# Reshaping a nanobody against a Sphingomonas STAS/SEC14 domain-containing protein

The starting design is a 112-residue nanobody that sits against a mostly helical face of its target, a STAS/SEC14 domain-containing protein from Sphingomonas. All structures and binding changes here are computed, not measured.

Target: MNPTHTIRADPQQKLVDITLAGLFDVPRVIRLAVEVKAAIDSLALARHEHLTLIDVSDFSLQSQDVISALQSAFSNPRYASRRLAVITDKSLSPMQVQRVLKRDTVQWFDNRREAEVWLRADQPTHSP

Starting nanobody: EVQLVESGGGLVQAGGSLRLSCVASGITIENDLMAWYRQPPGNERDWVATISGGLILYADSVKGRFTVSRDNAKNTLYLQMNSLEPEDTATYYCWDFEDDIWGQGTLVTVSS

In silico complex, binder last:
């Protein structure tokens, strides 16, 4: 499967929405990291205020070099989210993926709707 | 102002060695994710190596021949290139992830 990634920043939900698919190489991990950093910065929030959703349901089992690059690029605590929801329909190696983003509350889901409900439950809702 | 400046390129015979330097100013590179890229004549820029803290990764084409290192006291990233081949001919660039800044490049020509 050809590698792809998409990243959307949603200021209304304070959310960075990421989809990864296929088999990555290290250059793609680096490009992904740059784009995710830019997406987080575009929200103009204080540190740790944003939420992250990562859909890896079409992500192949990655090489150790790619996993190490992901861990290195995403271990900066400046960019850790308040909550991280991970969508997967197959087991990636849990130990490989779990070390990439270990600073925040992380929850695993097998469908996107439940992940979004969980992320929104963390946000205060107030009506005057 | 943030700058990266590469040097150390030149003409070398196949089998020879060169050491490239990338001097940073305006930032401290000590634990930054940094990379070396190269652009062969008429081609796109290719990834060569990445360093981040204690992690160092290499492209398959350079493993065992190239070594990345960092001298924090001089705020400098190095690329030691050994056993050079004509296919290594390219302009070499250093890159810093945190500021998304490229150097101007230094040309390496490997003659057969």
């Amino acid at each position: 499967m050809n590698p792809t990634h998409t990243i959307r920043a949603d200021p209304q939900q304070k959310l960075v929405d990421i989809t990864l698919a296929g088999l990555f190489d290290v250059p793609r991990v680096i490009r992904l990291a740059v784009e995710v950093k830019a997406a987080i910065d575009s929200l103009a929030l204080a540190r740790h205020e944003h939420l992250t959703l990562i859909d890896v349901s079409d992500f192949s089992l990655q090489s150790q070099d790619v996993i190490s690059a992901l861990q290195s690029a995403f271990s900066n605590p400046r960019y850790a989210s308040r909550r991280l929801a991970v969508i997967t329909d197959k087991s990636l190696s849990p130990m490989q993926v779990q070390r990439v983003l270990k600073r925040d509350t992380v929850q695993w889901f097998d469908n996107r709707r439940e992940a979004e409900v969980w992320l929104r439950a963390d946000q205060p809702t107030h009506s005057p | 102002e943030v700058q990266l400046v590469e040097s150390g390129g030149g003409l070398v015979q196949a089998g020879g060695s060169l050491r490239l330097s990338c001097v940073a100013s305006g930032i401290t590179i000590e634990n930054d994710l940094m990379a070396w890229y190269r652009q062969p004549p008429g081609n796109e820029r290719d990834w060569v190596a990445t360093i981040s803290g204690g992690l160092i990764l290499y492209a398959d084409s350079v493993k065992g021949r190239f070594t990345v290192s960092r001298d924090n006291a001089k705020n400098t990233l190095y690329l030691q290139m050994n056993s050079l081949e004509p296919e290594d001919t390219a302009t070499y660039y250093c890159w810093d992830f945190e500021d998304d800044i490229w150097g101007q490049g230094t040309l390496v020509t490997v003659s057969s």

Numbering is sequential along each chain, without an antibody scheme. The nanobody's framework Trp47 and CDR3 Trp95 and Phe97 cover a target helix running from Val26 to Lys37. CDR1 and CDR2 meet a helical stretch from Asp65 to Ala73, where the nanobody's Lys63 forms a salt bridge with Asp65. Mutations are always in the nanobody, and each mutant is built from and compared with the running best, initially this design.

## 1. Ser52Asn, Leu57Tyr, Phe97Leu, Glu98Asp

Problem: Ser52 and Glu98 hydrogen-bond to target Ser72 and Asn76, respectively. Leu57 contacts target Val26, Asp65 and Ala69, and Phe97 covers Ala33, Val34 and Lys37. What happens when all four change?

Solution: Predicted affinity decreases sharply. The mutant cannot be placed reliably, and no single mutation can be blamed.

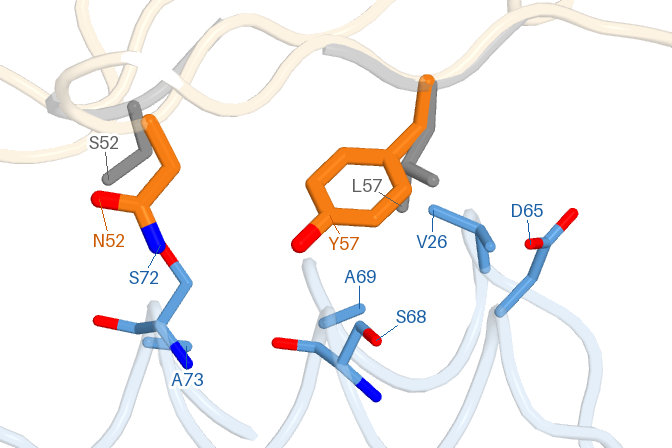
Leu57Tyr and Ser52Asn overlaid on the earlier pose near target Val26, Ala69 and Ser72, with old side chains gray, new ones orange and target residues blue. These views use one predicted model apiece and draw its polar contacts as dashes; the description keeps to bonds found in a majority of the models.

## 2. Thr50Phe, Phe97Gln

Problem: Thr50 in CDR2 only grazes target Ile30, while Phe97 covers Ala33, Val34 and Lys37. What does adding one ring and removing another do?

Solution: This mutant is predicted to bind more tightly and becomes the running best. Phe50 reaches target Val26, Ile30 and Ala69, plausibly filling a hydrophobic gap between the helices. Gln97 hydrogen-bonds to the target's Ala33 backbone, and Glu98 now leans against target Arg78. This comparison cannot divide the credit.

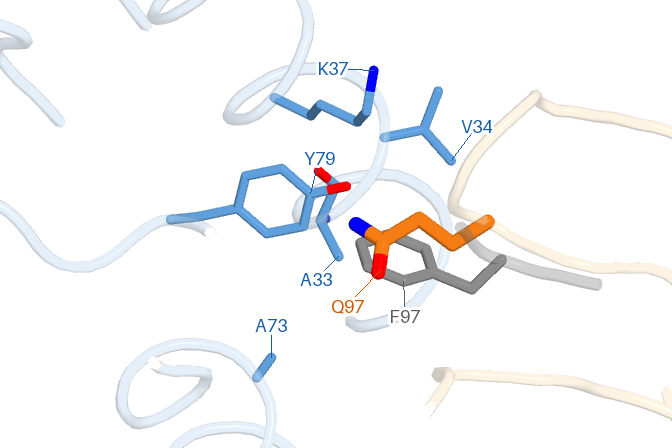
Phe97Gln beside target Ala33, Val34 and Lys37.

## 3. Asp32Leu, Ser52Thr, Leu55Ile, Trp95Tyr

Problem: Asp32 has no steady contact, Ser52 bonds to target Ser72, Leu55 rests on Ser68, and Trp95 covers Ile30 and Val34. How do these mostly conservative swaps fare?

Solution: They are predicted to be very harmful together, leaving no dependable pose. Branching near the CDR2 backbone or a smaller ring at 95 may spoil the fit.

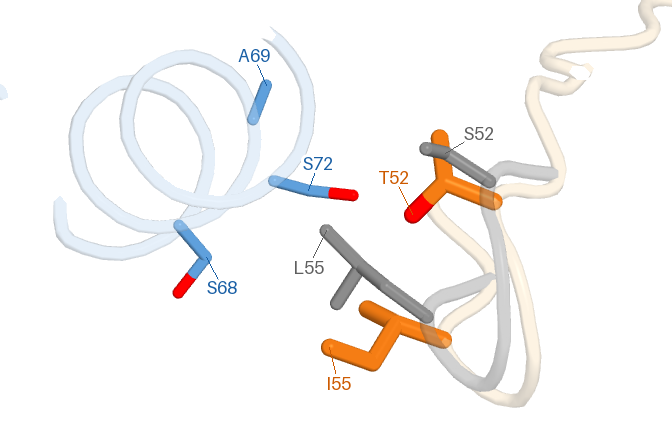
Leu55Ile and Ser52Thr overlaid on the earlier pose near target Ser68, Ala69 and Ser72.

## 4. Leu55Phe, Glu98Leu

Problem: Leu55 touches target Ser68, while Glu98 forms a salt bridge with Arg78 and a hydrogen bond with Tyr79. What do a ring and a leucine do here?

Solution: The mutant is predicted to bind far more weakly, and its placement is uncertain. Leucine cannot make glutamate's polar bonds, a likely cost, though Phe55 may contribute.

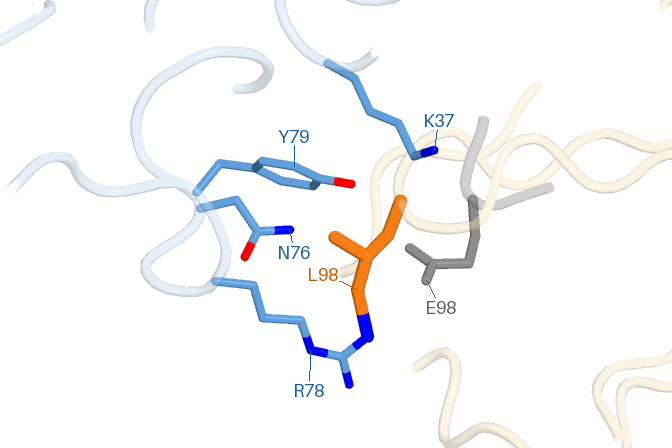
Glu98Leu near target Asn76, Arg78 and Tyr79.

## 5. Ser52Ile

Problem: Ser52 hydrogen-bonds to target Ser72 through both side chain and backbone. What does isoleucine alone do?

Solution: Predicted affinity decreases steeply, and no convincing complex emerges. Isoleucine lacks the hydroxyl and adds bulk, suggesting that this site suits serine's small polar shape.

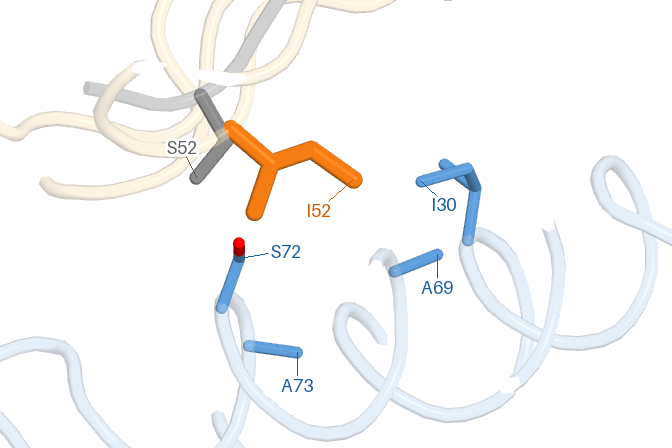
Ser52Ile near target Ala69, Ser72 and Ala73.

## 6. Ala35Val, Phe50Pro, Trp95Arg, Asp100Tyr

Problem: Phe50 and Trp95 cover the target's Val26, Ile30, Val34 and Ala69 patch, while Ala35 brushes Ile30 and Asp100 brushes Val34. How does remodelling this region fare?

Solution: Much weaker binding is predicted, with no reliable pose. Losing both rings probably strips away hydrophobic contact, and proline may distort its strand.

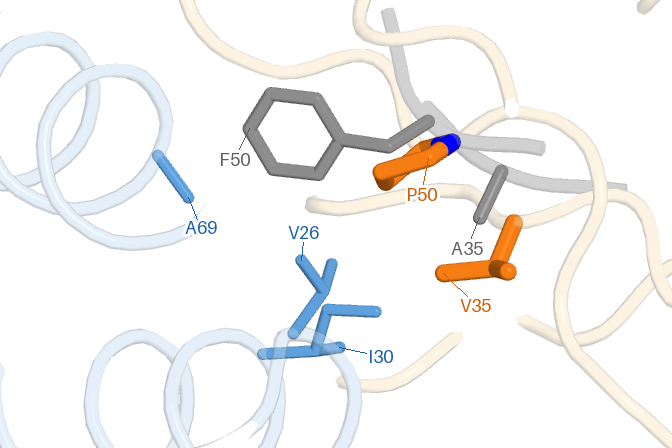
Phe50Pro and Ala35Val near target Val26, Ile30 and Ala69.

## 7. Asp32Lys

Problem: Asp32 in CDR1 makes no lasting target contact. What follows from reversing its charge?

Solution: The mutation is predicted to be strongly harmful. Lys32 makes no lasting contact either, and Phe50 loses touch with target Val26. These contacts hardly explain so large a drop; repulsion from target Arg78 is one possibility.

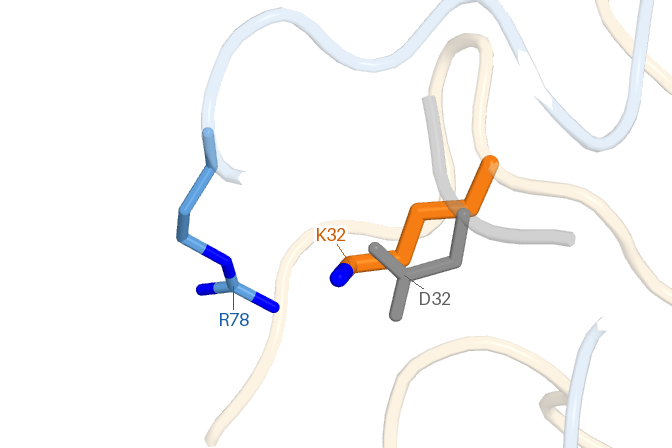
Asp32Lys shown with target Arg78.

## 8. Asp32Leu, Ser52Glu, Leu57Glu, Glu98Gln

Problem: Asp32 has no steady partner, Ser52 bonds to target Ser72, Leu57 contacts Val26, Asp65 and Ala69, and Glu98 pairs with Arg78. What does moving the negative charges do?

Solution: Predicted affinity decreases greatly, and the pose is unresolved. Glu57 might repel target Asp65, while neutral Gln98 cannot form a salt bridge.

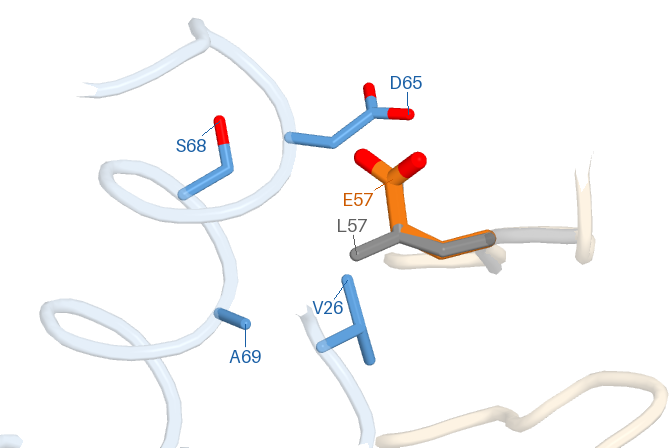
Leu57Glu overlaid on the earlier pose near target Val26, Asp65 and Ala69.

## 9. Ser52Leu, Leu55Ala, Leu57Phe, Asp100Phe

Problem: Ser52 bonds to target Ser72, Leu55 meets Ser68, Leu57 meets Val26, Asp65 and Ala69, and Asp100 skims Val34. How does a more hydrophobic surface fare?

Solution: It is predicted to bind much more weakly. Leu52 contacts target Ile30, Ser72 and Ala73, Phe57 meets Val26, Ser68 and Ala69, Phe100 meets Val34, and Ala55 only grazes Ser72. However, the Ser72 hydrogen bonds vanish, Trp47 and Trp95 leave target Ile30, and Phe50 leaves Ala69. The new contacts seem to displace better ones.

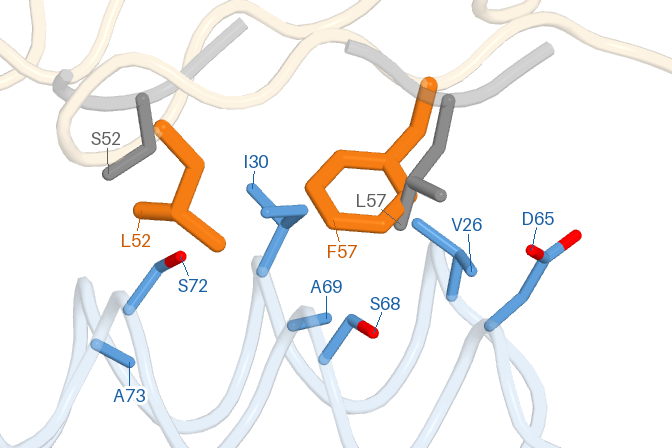
Leu57Phe and Ser52Leu among target Val26, Ile30, Ala69 and Ser72.

## 10. Asp32Ser, Ala35Gly, Ser52Ala, Leu57Gln

Problem: Asp32 lacks a steady contact, Ala35 brushes target Ile30, Ser52 bonds to Ser72, and Leu57 contacts Val26, Asp65 and Ala69. What do three smaller residues and a glutamine do?

Solution: The set is predicted to be very harmful and yields no trustworthy pose. Alanine removes the hydroxyl at 52, and glutamine probably suits target Val26 less than leucine does.

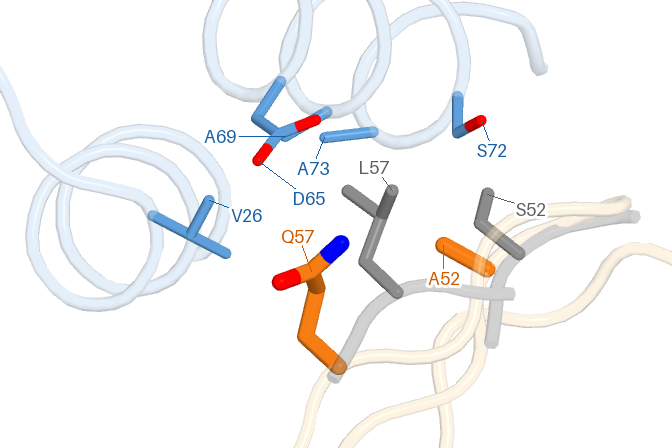
Leu57Gln and Ser52Ala near target Val26, Ala69 and Ser72.

## 11. Phe50Leu, Ser52Asn, Leu57Tyr, Gln97Tyr

Problem: Phe50 and Leu57 share target Val26 and Ala69, Ser52 bonds to Ser72, and Gln97 bonds to the Ala33 backbone. What happens when the rings are redistributed?

Solution: Predicted affinity decreases sharply, with no settled placement. Ser52Asn and Leu57Tyr also appear in the first mutant, which casts suspicion on them and leaves Tyr97's own effect unknown.

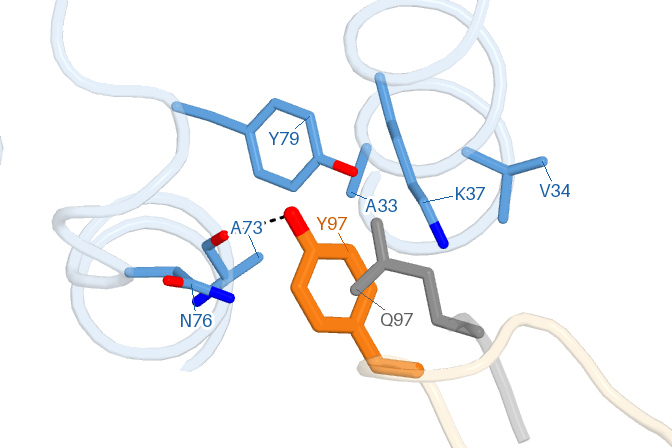
Gln97Tyr near target Ala33, Val34 and Lys37.

## 12. Asp32Asn, Phe50Thr, Ser52Ile, Asp100Glu

Problem: Asp32 has no steady contact, Phe50 covers target Val26, Ile30 and Ala69, Ser52 bonds to Ser72, and Asp100 grazes Val34. How does this combination fare?

Solution: Far weaker binding is predicted, and the pose is again doubtful. Ser52Ile does comparable damage alone, so little can be learned about the others.

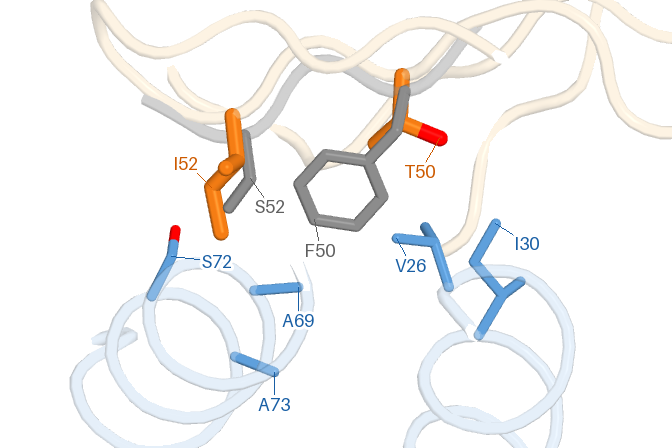
Phe50Thr and Ser52Ile overlaid on the earlier pose near target Val26, Ile30 and Ser72.

## 13. Ala35Val, Phe50Met, Leu55Tyr, Leu57Tyr

Problem: Ala35 skims target Ile30, Phe50 and Leu57 meet Val26 and Ala69, and Leu55 meets Ser68. What do valine, methionine and two tyrosines bring?

Solution: Together they are predicted to be severely harmful, and the nanobody finds no clear position. The tyrosines may crowd the target helix, and methionine lacks phenylalanine's flat face.

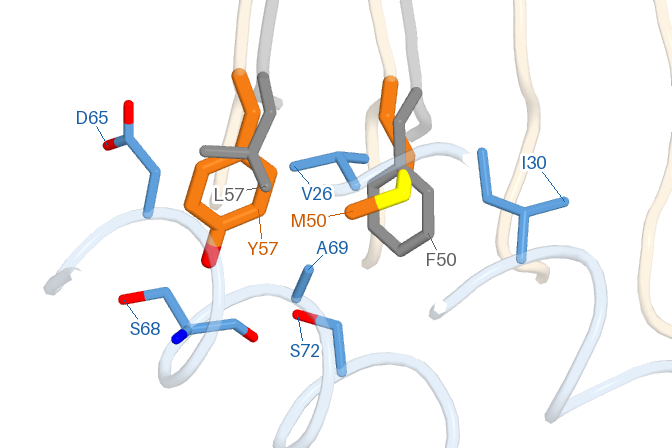
Leu57Tyr and Phe50Met near target Val26, Ile30, Asp65 and Ala69.

## 14. Phe50Ile, Leu55Tyr, Leu57Val, Gln97Glu

Problem: Phe50 and Leu57 cover target Val26 and Ala69, Leu55 touches Ser68, and Gln97 bonds to the Ala33 backbone. What follows from changing their sizes or charge?

Solution: The mutant is predicted to bind far more weakly and has no reliable pose. Isoleucine and valine may reach too little of the patch, and charged glutamate cannot donate a hydrogen bond as glutamine can.

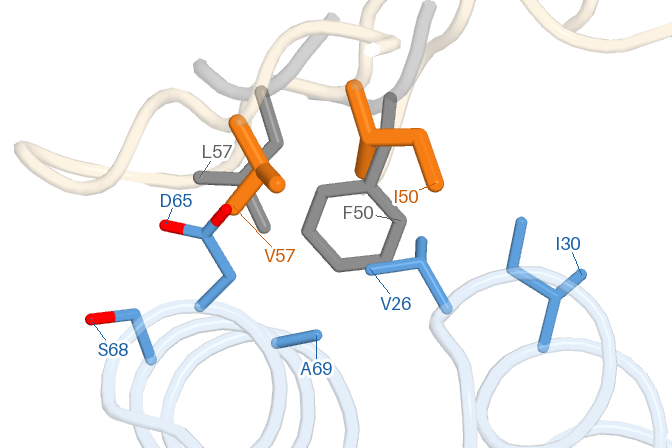
Phe50Ile and Leu57Val near target Val26, Ile30 and Ala69.

## 15. Gln97Phe

Problem: Gln97 hydrogen-bonds to the backbone of target Ala33. What does restoring the original phenylalanine do?

Solution: Predicted affinity increases, giving a new running best. The ring again covers target Ala33, Val34 and Lys37, apparently worth more than glutamine's bond. This design differs from the start only by Thr50Phe, so that mutation is predicted to be helpful by itself.

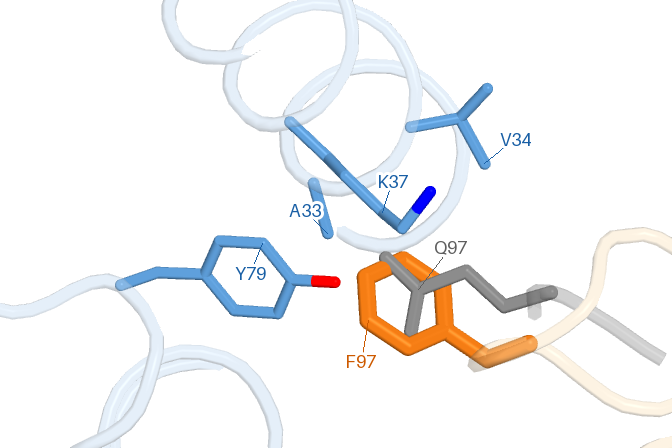
Gln97Phe beside target Ala33, Val34 and Lys37.

## 16. Glu30Lys, Phe97Tyr, Asp99Glu, Asp100Glu

Problem: Phe97 covers target Ala33, Val34 and Lys37, while the nanobody's Glu30, Asp99 and Asp100 have no steady contacts. What do a charge reversal, a hydroxyl and two longer acids do?

Solution: This mutant is predicted to bind more tightly and becomes the running best. Tyr97 keeps the ring contacts, hydrogen-bonds to the target's Ala33 backbone and forms a backbone hydrogen bond with Lys37. Glu100 lies against target Lys37 in a salt bridge, Glu99 grazes it, and Lys30 finds no steady partner. Tyr97 and Glu100 are the likeliest contributors, though neither is tested alone.

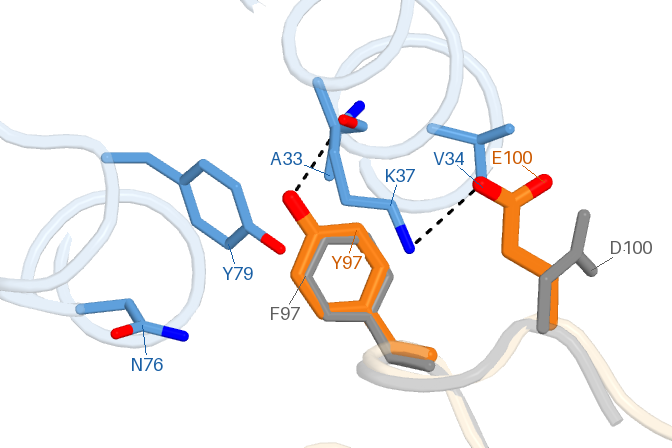
Phe97Tyr and Asp100Glu near target Ala33, Val34 and Lys37.

## What this target wants

The best design overall carries Glu30Lys, Thr50Phe, Phe97Tyr, Asp99Glu and Asp100Glu. It is predicted to bind far more tightly than the start, with a confidently modelled interface.

Final nanobody: EVQLVESGGGLVQAGGSLRLSCVASGITIKNDLMAWYRQPPGNERDWVAFISGGLILYADSVKGRFTVSRDNAKNTLYLQMNSLEPEDTATYYCWDYEEEIWGQGTLVTVSS

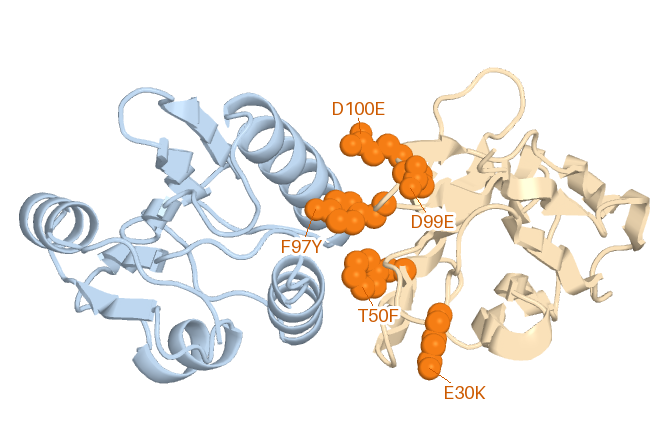
The whole final complex, with the target pale blue, the nanobody pale orange and side chains that differ from the start as orange spheres.

The predictions favor an aromatic core over the target's hydrophobic patch: Trp47 on Val26 and Pro27, Phe50 across Val26, Ile30 and Ala69, and Trp95 on Ile30 and Val34. Position 97 also does best with a ring, and tyrosine offers both packing and a bond to the target's Ala33 backbone. The nanobody's Leu33, Leu55 and Leu57 line the other helix.

Around this core, they favor a small serine at 52 for target Ser72, Lys63 opposite Asp65, Glu98 facing Asn76, Arg78 and Tyr79, and a glutamate at 100 long enough to reach Lys37.

They argue most directly against isoleucine at 52 and lysine at 32, each tested alone. Replacing Phe50, Leu55, Leu57, Trp95 or Glu98 also looks risky, though that evidence comes only from combined mutations.